Q: A phenylalanine sits among lysines on a helix of the target, a carbonic anhydrase from Candidatus Giovannonibacteria. How does a nanobody fit there?

The target sequence: MAYHADAVMLWCFDARFSVALDSLIKKKKLKMPDIIKVAGGAKDIKHPYLLSQIEKSFRLHHPKEIYLMVHEKCGAYGGRAYDQKKELARSGKILESFLKKKGIRAKIHKVFERLPR

The starting nanobody: QVQLVESGGGLVQAGGSLRLSCAASGNITNAIFAGWYRQTPGSQRELVATIEIYKDDFAGNTNYVDSVKGRFTISGDNAKNTVYLQMSSLKPEDTAVYYCNLEYIDEDGDETYDYWGQGTQVTVSS

Backbone model:
């Protein structure tokens, strides 16, 4: 028996950002979100496997929203927040194009998370 | 700048097969999807099949309009920068001008652009 998902959450698997995911779910009152955690979150959304998993959630559980997350990186390794926000915007546009071709309508939310203190 | 050249169209009897080819010239570094669309007079161009381009490779997710599923197959040849549409079990309602498409994302990542070929006629007789 399938359920109806409130949203898809595409999140980084880094444990430092798990509390932020839980807080967002609570704040938005999402009772049954489908959660996908991968390295870097939405950064490499173009990867064929990741797009296919997102599509599968839409086909099976019919969410109307998706949250795309990337996070701040250490300056020594990841550059500036502007650069990561730009990666997030690019990932959102790629997903928008993919979903449109599949005839899937969804609101795409872009979430940028700073490193926890 | 990208140019797309379609070939392989023609007249075929119902139940027959054709293979369409689309050769892309130019840089495909920012291409994200390739596809085939078709149009009959008086109608809007409709999606037939798309294939994801990942790391300059036609190896990603495919998509098909329901009316061609199981009959048409989209594929690509990375060495030739060429995308194909293998069409089998052709029906008269498949008669249309078929257009090759490449969708690009701009360098800033905030807009997409389409490039189109000139089209090739497919005519399926009863």
């Amino acid at each position: 028996m399938a359920y109806h998902a409130d949203a898809v959450m595409l999140w980084c698997f880094d444990a430092r950002f798990s509390v932020a995911l839980d807080s967002l779910i609570k704040k938005k009152k999402l009772k049954m979100p489908d959660i996908i955690k991968v390295a870097g979150g939405a950064k490499d959304i173009k990867h064929p496997y990741l797009l296919s998993q997102i599509e599968k959630s839409f086909r099976l559980h019919h969410p109307k929203e998706i949250y795309l997350m990337v996070h701040e990186k250490c300056g020594a390794y990841g550059g500036r927040a502007y650069d990561q926000k730009k990666e997030l915007a690019r990932s959102g546009k790629i997903l928008e194009s993919f979903l449109k071709k599949k005839g899937i309508r969804a609101k795409i939310h872009k979430v940028f998370e700073r490193l926890p203190r | 700048q990208v140019q797309l050249v379609e070939s392989g169209g023609g007249l075929v009897q119902a139940g027959g097969s054709l293979r369409l080819s689309c050769a892309a010239s130019g840089n495909i570094t920012n291409a994200i999807f390739a596809g085939w669309y078709r149009q009959t007079p008086g109608s809007q161009r409709e999606l037939v099949a798309t294939i994801e381009i990942y790391k300059d490779d036609f190896a990603g997710n495919t998509n098909y309009v329901d009316s061609v599923k199981g009959r048409f197959t989209i594929s690509g040849d990375n060495a030739k920068n060429t995308v194909y549409l293998q069409m089998s079990s052709l029906k008269p309602e498949d008669t249309a001008v078929y257009y090759c498409n490449l969708e690009y994302i701009d360098e800033d990542g905030d807009e997409t652009y389409d490039y189109w070929g000139q089209g090739t006629q497919v005519t399926v007789s009863s």

A: All structures and outcomes here are computed, and none comes from an experiment. Numbering is sequential along each chain, not by an antibody scheme. The nanobody spans the target's loop at K46 and helical residues including P48, R90, F98 and K101.

Q: What does I53Y in CDR2 do?

A: It is predicted to impair binding. Either residue hydrogen-bonds to target K46 through its backbone, so the ring adds no contact, while binder I105 loses target I94.

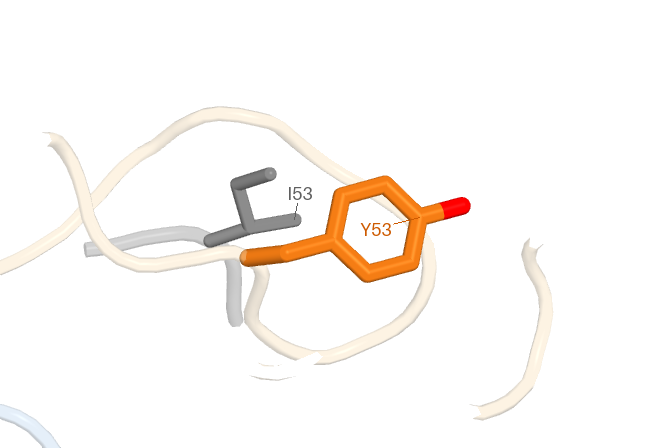
I53Y, with no target residue near enough to draw; close-ups show old side chains in gray, new ones in orange and target residues in blue. Only one of the repeated predictions is pictured each time, with dashes for its possible hydrogen bonds; some don't hold up in repeat predictions, and the text doesn't count them.

Q: And A31G, Y54H and E107D, one in each CDR?

A: Predicted affinity falls sharply, and the mutant cannot be placed reliably. In the incumbent, the best design so far, A31's backbone bonds to target K46, Y54 lies against K46, H47 and P48, and E107 grazes R90. No change can be singled out.

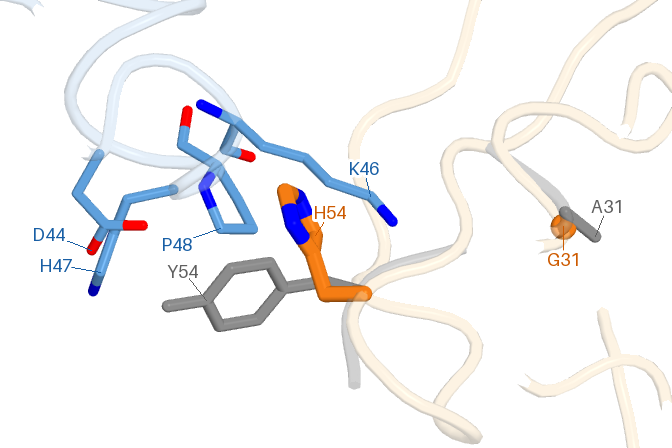
Y54H and A31G laid onto the earlier pose, by target D44, K46, H47 and P48.

Q: How about E52D and Y54F in CDR2, with I105L in CDR3?

A: This mutant is expected to be a much weaker binder. F54 keeps the tyrosine's partners, and L105 adds target K93 to R90 and I94. Where E52 rested on target P48, the shorter D52 only brushes P48, L51 and F98. A charge beside these nonpolar residues may be costly, though that change is not isolated.

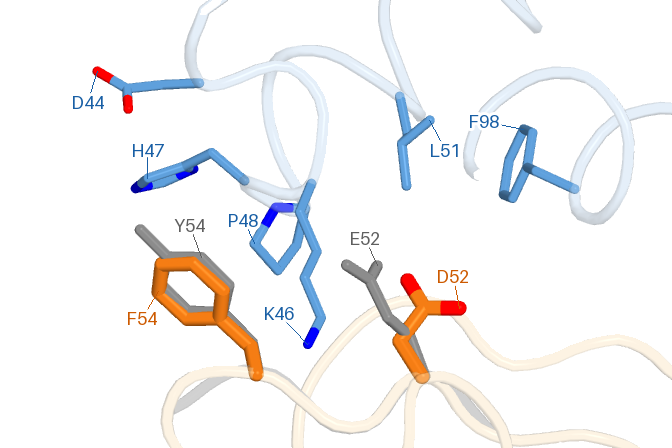
Y54F and E52D with target D44, K46, H47, P48, L51 and F98.

Q: What of Y54Q, with E103Q and T112E in CDR3?

A: Predicted binding is greatly reduced, with no trustworthy pose. Binder E103 hydrogen-bonds to target S97 and forms a salt bridge with K101, which neutral glutamine cannot do. The ring at 54 also goes, and T112 only skimmed target K93, so the cause stays open.

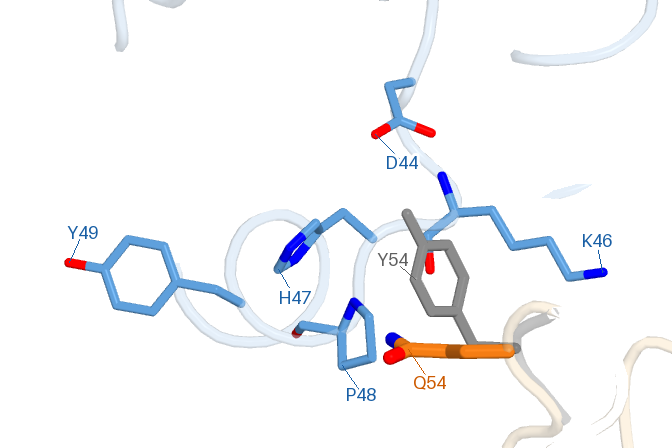
Y54Q laid onto the earlier pose, near target D44, K46, H47, P48 and Y49.

Q: And G109I in CDR3?

A: Predicted affinity falls. The glycine lightly touches target A89, R90 and K93, whereas the mutant docks differently, with I109's backbone bonded to target K85.

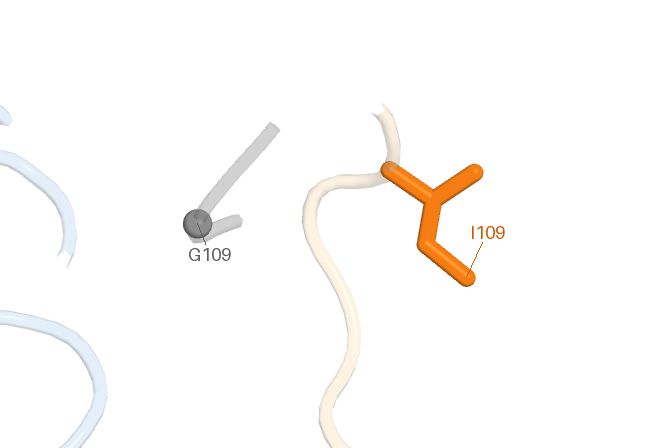
G109I, with the old binder laid onto the new pose and no target residue near enough to draw.

Q: What about G109L?

A: It is predicted to impair binding severely, and no dependable pose emerges. Like isoleucine, leucine may be too greasy for a spot near target R90 and K93.

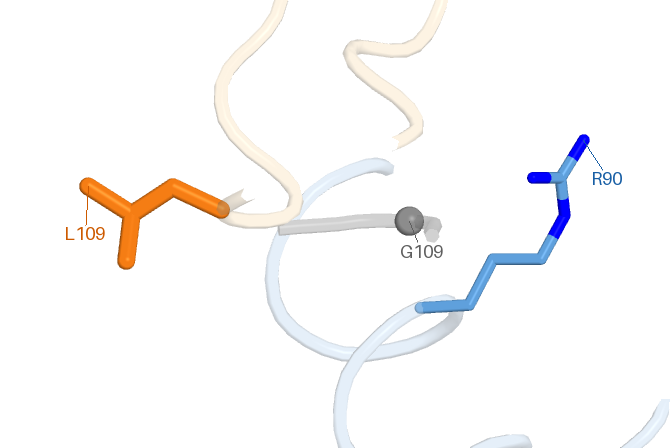
G109L laid onto the earlier pose, beside target R90.

Q: What happens with F33Y in CDR1, E52I and G109K?

A: Predicted binding is improved, and this mutant becomes the incumbent. Y33 keeps target F98 and K101, adds S97 and hydrogen-bonds to F98's backbone. I52 trades target P48 for K46 and F98, where a nonpolar side chain plausibly fits better than an acid. K109 makes no lasting contact. Binder E107 gains a salt bridge to target R90, while T62 and D106 lose backbone bonds. Credit belongs to the changes as a group.

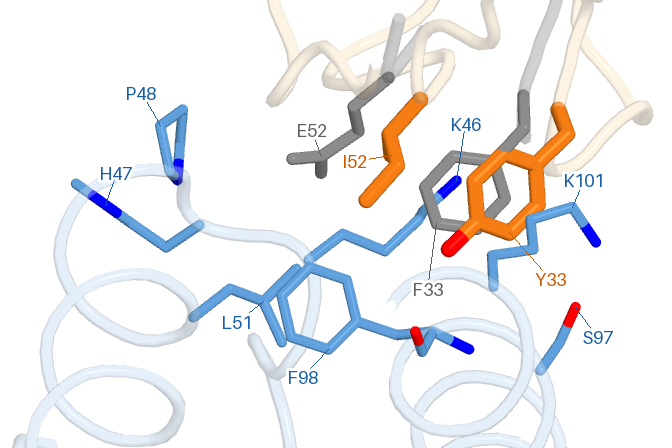
F33Y and E52I with target K46, H47, P48, L51, S97, F98 and K101.

Q: And I105Y?

A: Predicted affinity rises, so the change joins the incumbent. Isoleucine lay against target K93 and I94, and tyrosine lies against R90 and K93, whose long side chains may suit a flat ring. Binder E107 shifts from target R90 to K86.

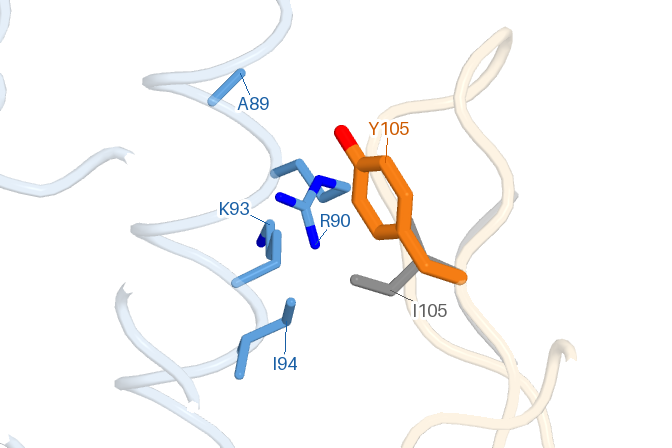
I105Y with target A89, R90, K93 and I94.

Q: What follows from A31L, T50E and Y54S?

A: The mutant is expected to be a weaker binder, and its pose shifts. A31 now only grazes target K46, whereas L31's backbone bonds to R90. E50 loses threonine's contact with target K101. Y54 covered target D44, K46, H47 and P48 and hydrogen-bonded to D44, but little serine keeps only K46. A new salt bridge from binder D57 to target K46 apparently does not compensate.

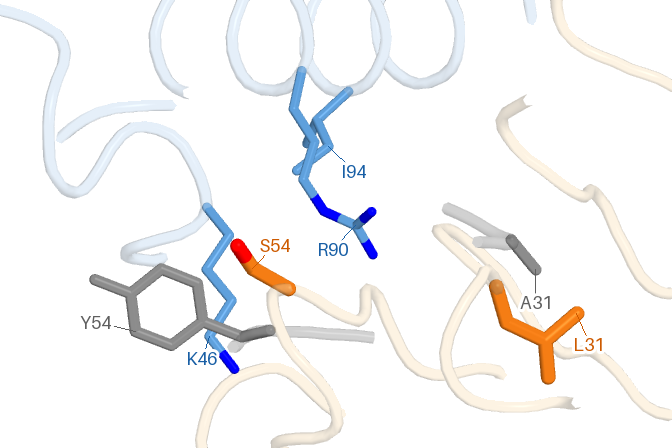
Y54S and A31L, with the old binder laid onto the new pose, near target K46, R90 and I94.

Q: How do I32T in CDR1, I52V and T112S fare?

A: Predicted binding is essentially unchanged, and the incumbent stays. T32 still meets target I94, V52 keeps K46 and F98 while adding L51, and S112 still skims K93. These smaller side chains seem able to do the same jobs.

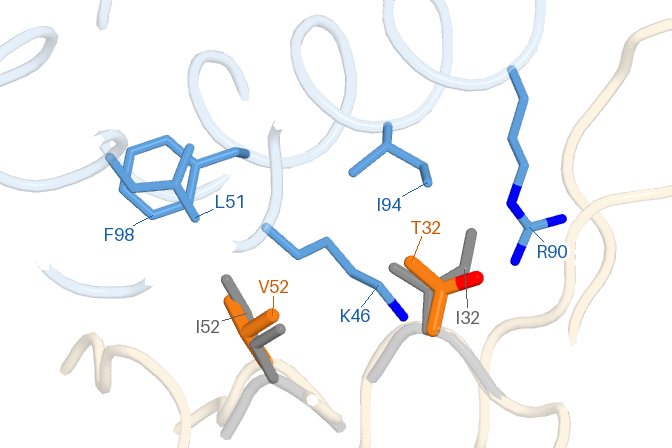
I52V and I32T with target K46, L51, R90, I94 and F98.

Q: And I52D alone?

A: Predicted affinity drops steeply, leaving the pose uncertain. Isoleucine packs against target K46 and F98, and aspartate probably pays heavily for shedding water there. That fits valine's tolerance and the earlier D52 mutant.

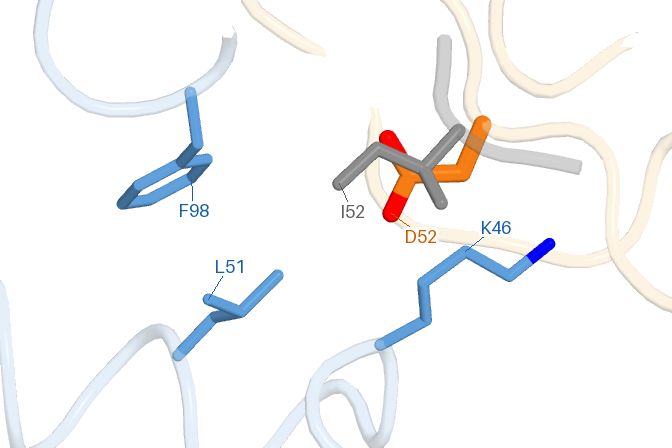
I52D laid onto the earlier pose, by target K46, L51 and F98.

Q: What does Y33K do?

A: Predicted binding is sharply reduced, with no credible placement. It removes the ring lying against target S97, F98 and K101, and likely sets a positive charge beside K101.

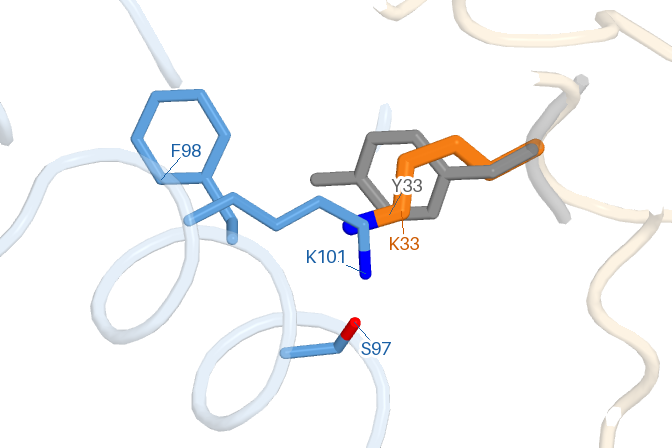
Y33K laid onto the earlier pose, by target S97, F98 and K101.

Q: And Y33R, Y54I and, in CDR3, D110G?

A: A far weaker binder is expected, with no reliable pose. The changes remove the rings facing target F98 and the K46 loop, plus the side chain touching K93. Arginine may share lysine's problem at 33, but its part cannot be separated.

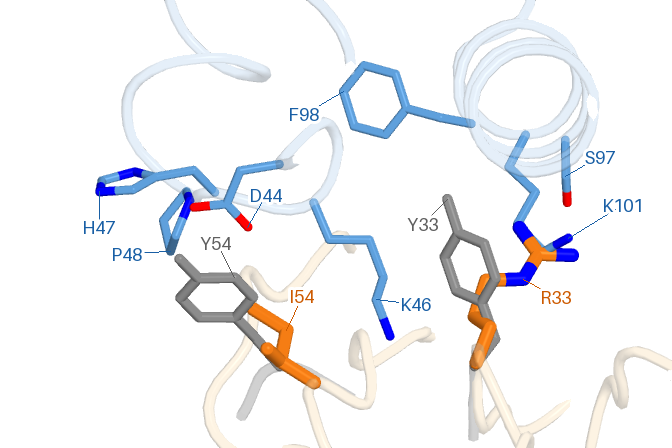
Y54I and Y33R laid onto the earlier pose, by target D44, K46, H47, P48, S97, F98 and K101.

Q: What about Y105W?

A: It is predicted to impair binding. Tryptophan adds target A89 to R90 and K93, and binder D110 gains a salt bridge to target K110, but binder N61 loses its bond to target P48's backbone. The contacts do not clearly explain the decline.

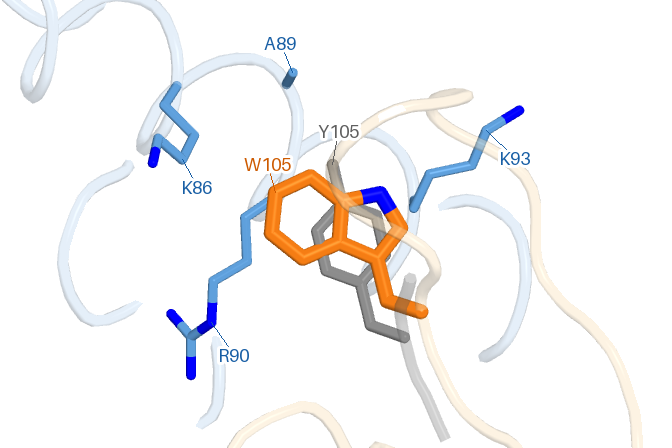
Y105W with target K86, A89, R90 and K93.

Q: And A31N?

A: Predicted affinity falls a long way, and the pose is unresolved. Alanine scarcely reaches target K46, so contacts offer little explanation.

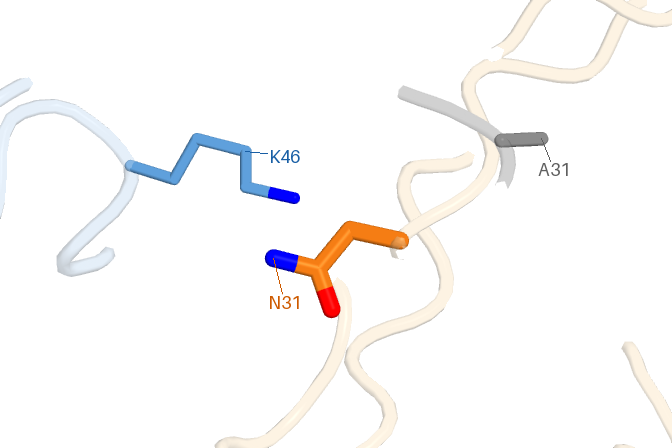
A31N laid onto the earlier pose, beside target K46.

Q: Which design comes out best?

A: The one carrying F33Y, E52I, G109K and I105Y. It is expected to bind far more strongly than the start, and its interface is modelled with confidence.

Its sequence: QVQLVESGGGLVQAGGSLRLSCAASGNITNAIYAGWYRQTPGSQRELVATIIIYKDDFAGNTNYVDSVKGRFTISGDNAKNTVYLQMSSLKPEDTAVYYCNLEYYDEDKDETYDYWGQGTQVTVSS

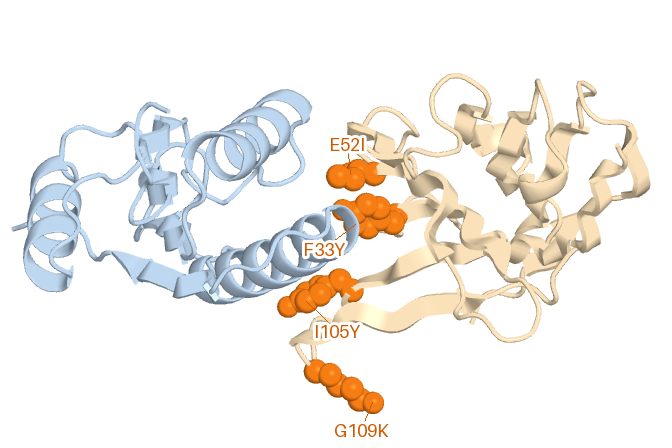
The final complex, with the target pale blue, the binder pale orange and side chains that differ from the start as orange spheres.

Q: What does this target want from a binder?

A: The predictions favor tyrosine at binder position 33 against target F98 and K101, isoleucine or valine at 52 against K46 and F98, and tyrosine at 105 along R90 and K93. They also favor keeping Y54 on the target's D44 to P48 stretch and E103 paired with K101, though neither is changed alone. Framework N61 and N63 add hydrogen bonds to the target's backbone, and E107 pairs with target K86.

In the binder, the predictions disfavor a positive charge at 33, aspartate at 52, asparagine at 31, tyrosine at 53, tryptophan at 105, and isoleucine or leucine at 109.